The target is 3-hydroxyacyl-[acyl-carrier-protein] dehydratase FabZ, from unclassified Spirochaetota.

Target sequence: MSIEEVKKYLPHRHPFLFIDRVTEIREDGLTAIKNVTGNEDYFMGHFPGYPVMPGVLQLEAMAQAGALFVIKKYDLGSKPVYFMAINKVKFRNQVVPGDTLRIEVNLERFGGKVARVHGKGFVGEKLTIEAEMIAMIER

Starting nanobody, numbered sequentially along the chain: DVQLQESGGGLVQAGGSLRLSCAASGSIDRFNIMGWWRQAPGKEREFVARIAPGGFILLADSVKGRFTISIDSAENTLALQMNRLKPEDTAVYYCFAFNRRLYWGQGTQVTVSS

In silico complex, binder last:
């Protein structure tokens, strides 16, 4: 799934769109990537001499991947996905310029218009972020 | 050129409440997200909450059900209502905002005594 195809599902646009492509689609999950370059505006001042992708933006990338998954799986079209909560957020390793952030999301449970989706972020084999997302699905 | 300034911190007894405010230079409606992180002495900075346009809220599990994040566009402020405070909530609370770049406030101290 190319970035132009991603834009058909997500309402987000640059510079607040953190999914560059989807590399794998599974029945109960997907894998997406964000290429993190030295040209990202959020490295300006964060931090001088030590550019690090903010954890707040890693979390946003993962939320967008989760939203993309539920929109596609449940054929929600242009309807917004509302995340009710994010649980068990853990940050492990940093993301720096030149890294590719790989985000894997998997459905854990669906019932009562509520989807529980588990998310993990990686750079290579290093876990960077992990969380559980709870989405409300309106059909 | 964006400046964020927190206020409303202080000393409070366990079980009490505080309301933090974050004022921004210029209109806060231009930001894609705003929120709060906190840092306790000797610990890493920890995500607390963030809000996006349309009212999309994310809360850390540790504060879910106790903290509420909101935006007051008329006053041009971000707020964090903190209820049922615990000693573990003691930290410096930092406001953040994102629009192409990530901006941080200077922080406000919250101290919860047992």
């Amino acid at each position: 799934m190319s970035i132009e195809e991603v834009k058909k599902y997500l309402p987000h646009r640059h510079p607040f769109l953190f999914i560059d492509r989807v590399t794998e689609i599974r029945e109960d999950g997907l894998t997406a990537i964000k290429n993190v370059t030295g040209n990202e505006d959020y490295f300006m001042g964060h931090f001088p001499g030590y550019p690090v992708m903010p954890g707040v933006l890693q979390l946003e990338a993962m939320a967008q991947a989760g939203a993309l998954f539920v929109i596609k799986k449940y054929d929600l079209g242009s309807k917004p996905v509302y995340f009710m909560a994010i649980n068990k957020v853990k940050f492990r390793n940093q993301v720096v310029p030149g890294d590719t952030l790989r985000i894997e999301v998997n459905l854990e449970r669906f019932g009562g218009k509520v989807a529980r989706v588990h998310g993990k972020g990686f750079v290579g084999e290093k876990l960077t972020i992990e969380a559980e997302m709870i989405a409300m699905i309106e059909r | 050129d964006v400046q964020l300034q927190e206020s409303g911190g202080g000393l409070v007894q366990a079980g009490g409440s505080l309301r933090l405010s974050c004022a921004a230079s210029g209109s806060i409606d231009r930001f894609n997200i705003m929120g709060w992180w906190r840092q306790a002495p000797g610990k890493e900075r920890e995500f607390v909450a963030r809000i996006a346009p349309g009212g999309f809220i994310l809360l850390a599990d540790s504060v879910k059900g106790r903290f509420t994040i909101s935006i007051d566009s008329a006053e041009n402020t971000l707020a964090l209502q903190m209820n049922r405070l615990k000693p573990e909530d003691t930290a410096v609370y930092y406001c953040f905002a994102f629009n192409r770049r990530l901006y941080w406030g200077q922080g406000t101290q919250v101290t919860v005594s047992s």

All structures and binding outcomes here are computed, not measured.

What happens when the binder takes N32F in CDR1 and F98L in CDR3? Computed binding drops sharply, and the starting design remains the current lead. Originally, N32 rests against target F16, while F98 sits among target F16, F18, Y42 and L57. Leucine may be too small for that largely aromatic cluster, but the variant has no reliable pose and either edit could be responsible.

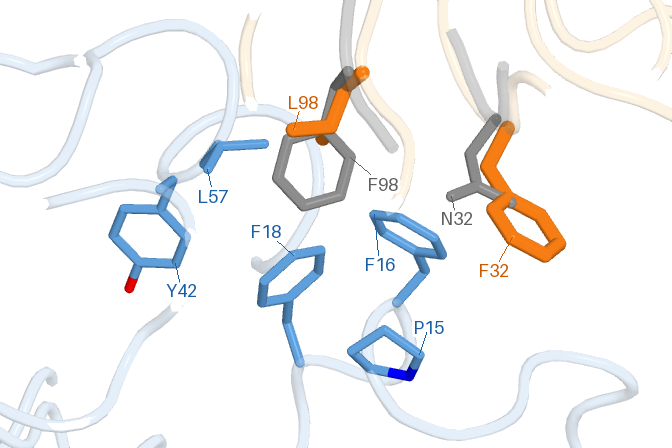
Binder edits F98L and N32F near target P15, F16, F18, Y42 and L57, with old side chains gray, new ones orange and target residues blue. These views use one predicted model apiece and draw its polar contacts as dashes; the text follows the consensus of the predictions, so the two can differ.

How does F98Q fare alone? It is far inferior by the score. The binder can no longer be placed with confidence, and this time the loss traces to position 98. Glutamine's polar amide is probably a poor substitute for a phenyl ring among hydrophobic target side chains.

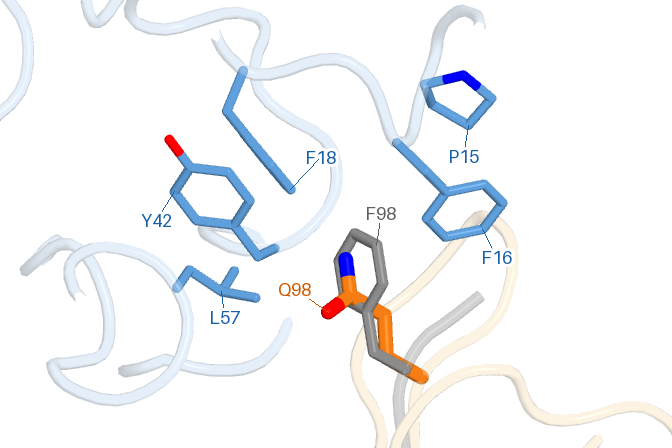
Binder edit F98Q beside target P15, F16, F18, Y42 and L57.

What about N32S and I33M in CDR1, with L102F in CDR3? This step sends computed binding far down. In the current lead, N32 and I33 both touch target F16, and L102 lies against target P54 and V56. A ring at 102 might crowd that spot, though three edits and no dependable pose leave the cause open.

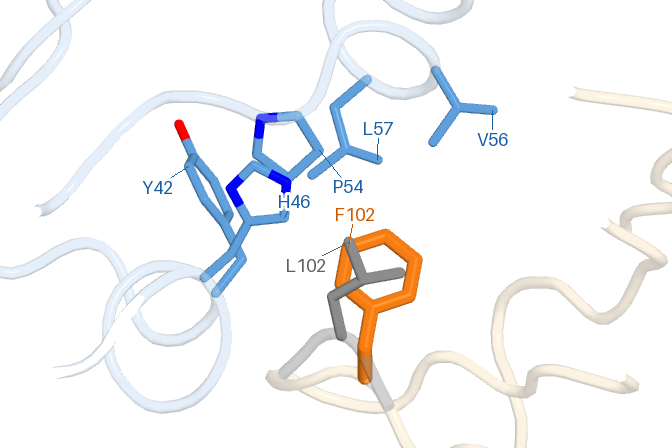
Binder edit L102F with target Y42, H46, P54, V56 and L57.

What comes of editing all three loops, with I33F, F56Y and R100I? By the score, the result is much inferior. Before the edits, I33 meets target F16 and F56 meets target Y82. Binder R100 lies against target P15, forms a salt bridge with target D41 and shares a backbone hydrogen bond with target Y42. Isoleucine cannot supply that charge pairing, which may contribute, but the variant's placement is too uncertain to tell.

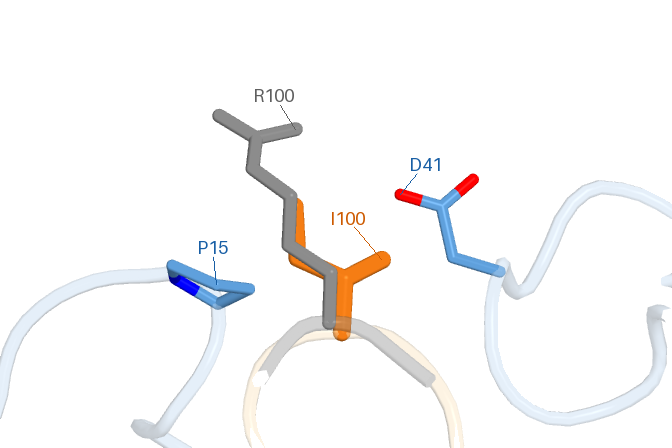
Binder edit R100I near target P15 and D41, with the variant laid onto the earlier design's pose.

How does the binder respond to F56V in CDR2 plus L102W in CDR3? Computed binding falls steeply, so the starting design is still the current lead. Valine offers less surface to target Y82, and tryptophan may be too bulky beside target P54 and V56. Both are guesses from the old contacts, since no trustworthy pose emerges.

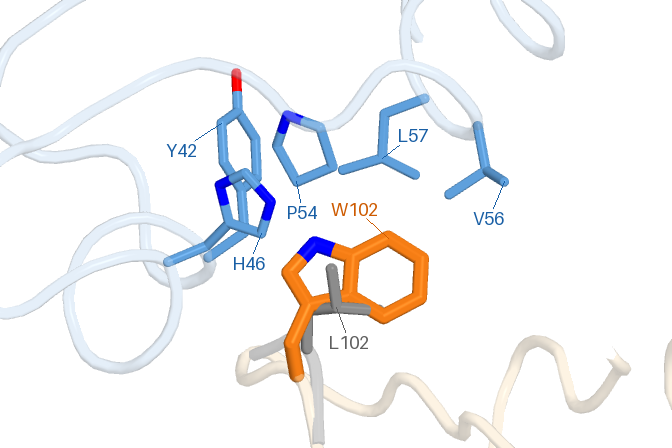
Binder edit L102W among target Y42, H46, P54, V56 and L57.

What does pairing N32Y in CDR1 with R101H in CDR3 do? Computed binding goes up, and this variant becomes the current lead. Y32 keeps the contact with target F16 and adds target P15, plausibly because aromatic rings stack well on proline. Like the arginine before it, H101 touches target D41 and M44, but its hydrogen bond goes to the backbone of D41 instead of M44. Framework W37 also loses touch with target G55. Neither edit can be credited separately.

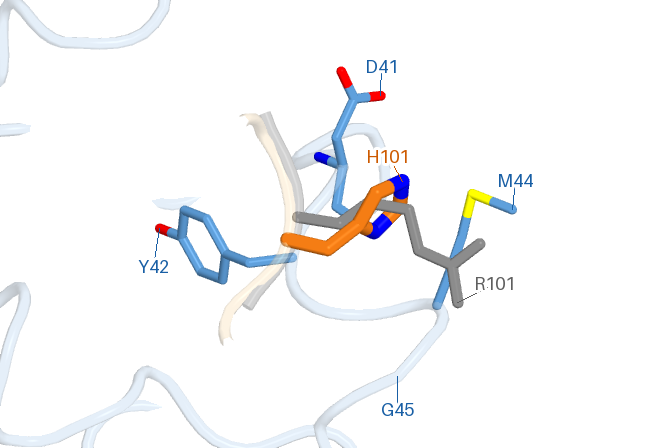
Binder edit R101H alongside target D41, Y42, M44 and G45.

Does L58M in CDR2 make a difference? Computed binding is essentially unchanged, and leucine stays. L58 contacts target F83 and I86, both in a strand, and methionine keeps these while also reaching target A63. Either hydrophobic side chain seems adequate, and an extra contact need not bring a gain.

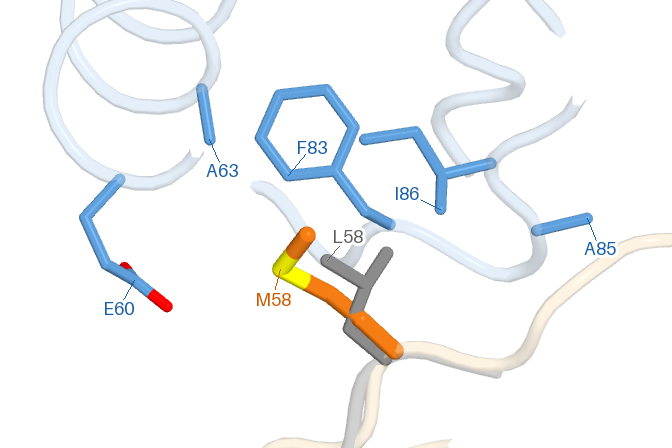
Binder edit L58M with target E60, A63, F83, A85 and I86.

What if I33L in CDR1 joins H101R and L102V in CDR3? The combination is superior by the score, and all three edits carry forward. L33 touches target F16 and E60, as isoleucine did. The restored R101 trades its hold on target D41 for a hydrogen bond to the backbone of target M44. V102 keeps target P54 and V56 and adds L57, while binder F98 loses target Y42. Compact valine may let CDR3 settle more comfortably, although this step does not isolate it.

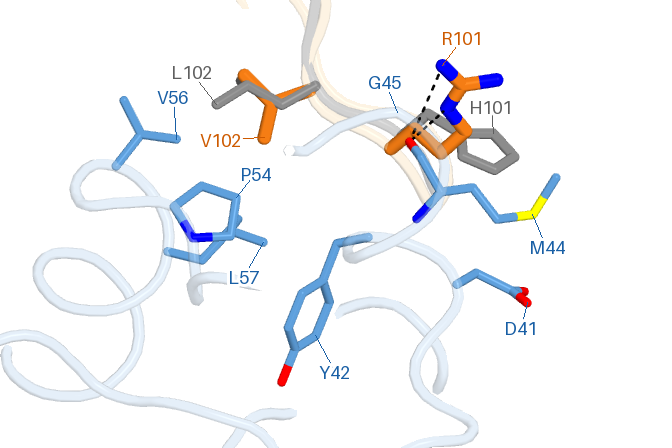
Binder edits H101R and L102V near target D41, M44, P54, V56 and L57.

How does the polar edit L58S play out in CDR2? Computed binding goes down, and the edit is dropped. Serine still touches target I86, but replaces packing against target F83 with a hydrogen bond to its backbone. Among other shifts, binder D61 swaps a backbone hydrogen bond with target I86 for one to N87, and binder L33 loses target E60. Given that methionine is tolerated, position 58 appears to need hydrophobic bulk.

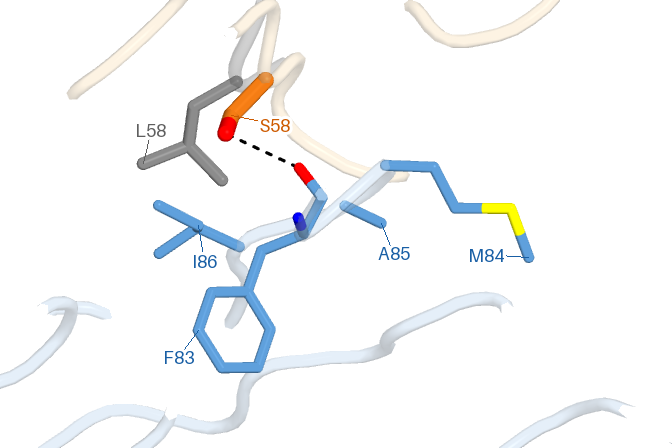
Binder edit L58S beside target F83, M84, A85 and I86.

And L33V, alone in CDR1? The score rates it far inferior to the current lead. Leucine spans target F16 and E60, whereas valine touches only F16. Isoleucine, which branches like valine but is longer, can also contact both, so lost reach is the likely explanation.

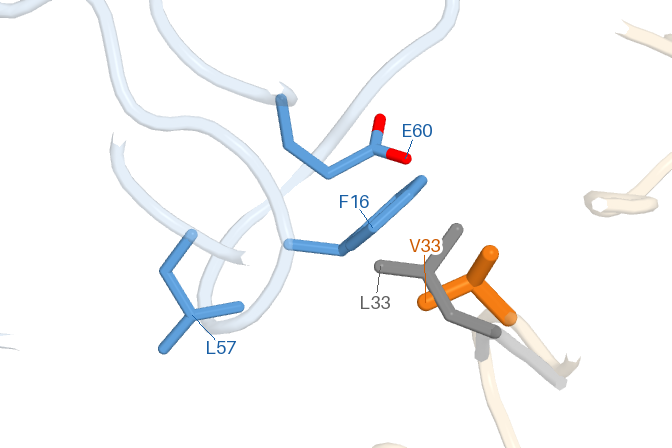
Binder edit L33V with target F16, L57 and E60.

Where do I57M in CDR2 and R100Y in CDR3 take the design? Computed binding plunges. I57 only grazes target F83, while R100 engages target P15, D41 and Y42. The variant has no credible pose to inspect. As with R100I, removing the charge that pairs with target D41 accompanies a large loss, but again another edit clouds the cause.

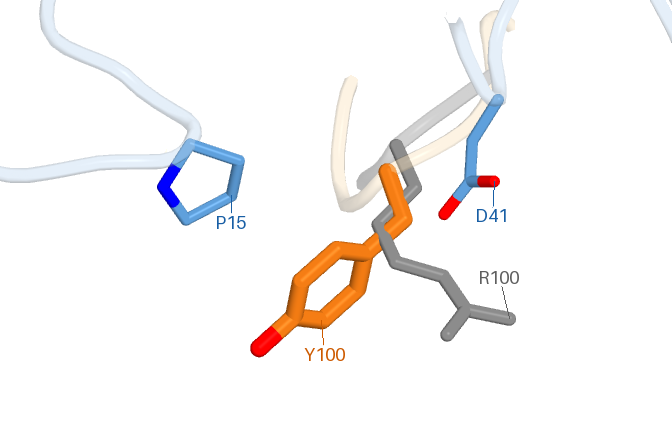
Binder edit R100Y next to target P15 and D41.

What is the effect of G55I and L58P in CDR2, together with V102L in CDR3? This variant is inferior by the score and is set aside. Position 55 makes no lasting target contact before or after. P58 touches target Y82 in place of F83 and I86, and L102 lacks valine's contact with target L57. The whole binder shifts, with framework F47 moving from target I86 to V89. Proline may distort the backbone facing the target strand, though the other edits could contribute.

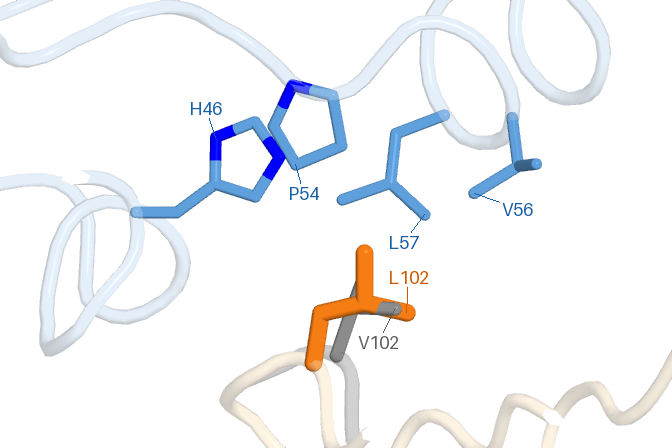
Binder edit V102L among target H46, P54, V56 and L57.

What follows from reworking CDR3 with F96L, F98R and R101S? Computed binding goes down a long way. In the current lead, F96 covers target V56, F98 nestles against target F16, F18 and L57, and R101 hydrogen-bonds to the backbone of target M44. The new contacts cannot be modelled reliably. A charge in the hydrophobic cluster is a reasonable suspect, given the F98Q result.

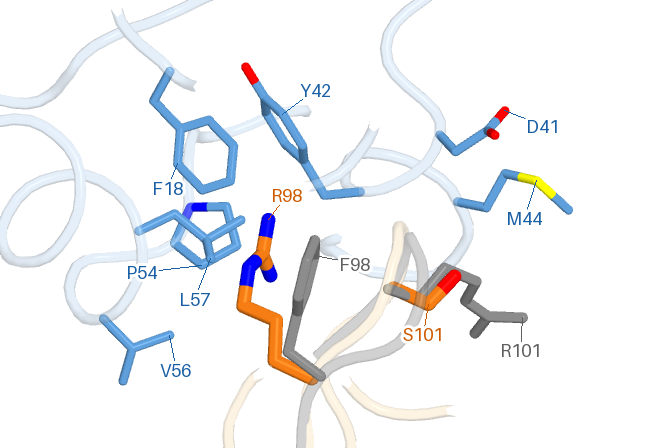
Binder edits F98R and R101S near target F18, D41, Y42, M44 and L57, with the variant overlaid on the earlier design's pose.

How do G55R and F56L work together in CDR2? They lower computed binding, and the current lead stands. Like glycine, R55 finds no stable partner on the target. F56 rests on target P80 and Y82, but L56 merely brushes P80 and V81. Losing ring-to-ring packing may outweigh a new contact between binder P53 and target F16.

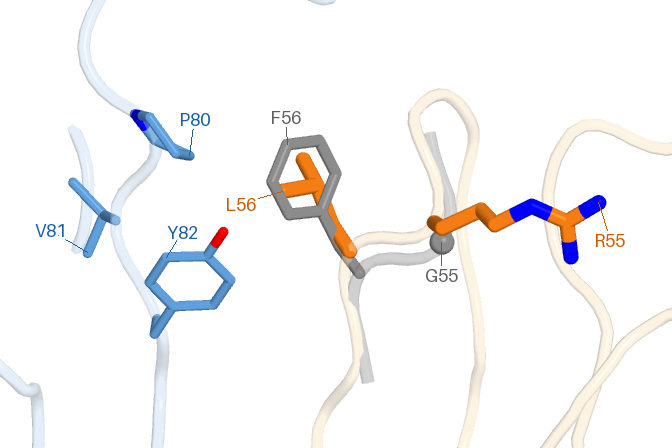
Binder edits F56L and G55R with target P80, V81 and Y82.

What does P53S do in CDR2? It proves superior by the score and joins the current lead. Proline has no consistent target contact, and serine only skims target F16, so the contacts do not explain the gain. A less constrained loop is one possibility.

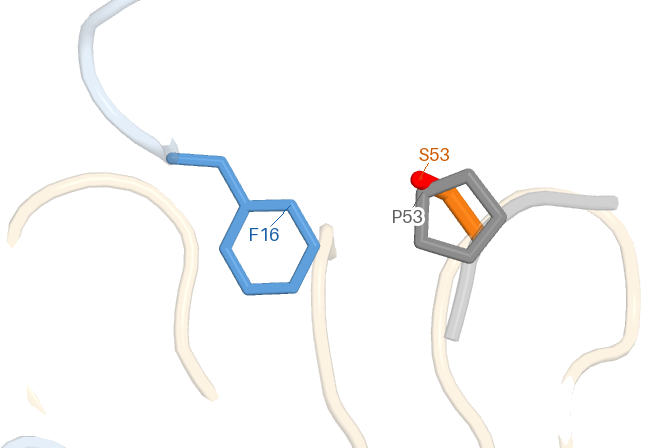
Binder edit P53S near target F16.

The best design overall carries N32Y, I33L, P53S and L102V. Its computed binding is far above that of the start, and its interface is predicted with moderate confidence.

Final sequence: DVQLQESGGGLVQAGGSLRLSCAASGSIDRFYLMGWWRQAPGKEREFVARIASGGFILLADSVKGRFTISIDSAENTLALQMNRLKPEDTAVYYCFAFNRRVYWGQGTQVTVSS

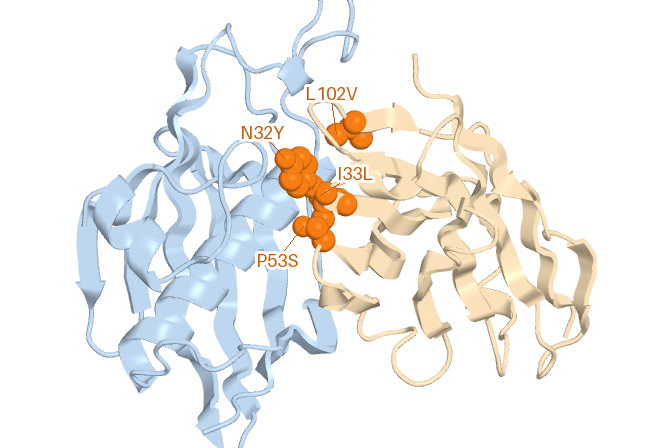
The whole final complex, with the target pale blue, the binder pale orange and side chains that differ from the start as orange spheres.

For this target, the predictions favor a binder that covers the hydrophobic surface around target F16, F18, V56 and L57. Single edits give the clearest support to phenylalanine over glutamine at binder position 98, and to leucine's reach over valine's at 33. Binder Y32 against target P15 and F16, and a compact V102 against target P54, V56 and L57, also look favorable, though each arrives with other edits. Binder W37, F96 and W104 add aromatic packing on target V56.

Along the target strand, the predictions favor leucine or methionine at binder position 58 and probably a ring at 56, facing target Y82. Binder L59 and D61 make backbone hydrogen bonds with target I86, and serine is preferred to proline at binder position 53. The modelled salt bridges, binder R50 to target E60 and binder R100 to target D41, look worth keeping, although neither is tested alone.

The edits to avoid for predicted binding are polar side chains at binder positions 98 or 58 and a shorter one at 33. With less certainty, the same goes for proline at 58, large aromatics at 102 and loss of the positive charge at 100.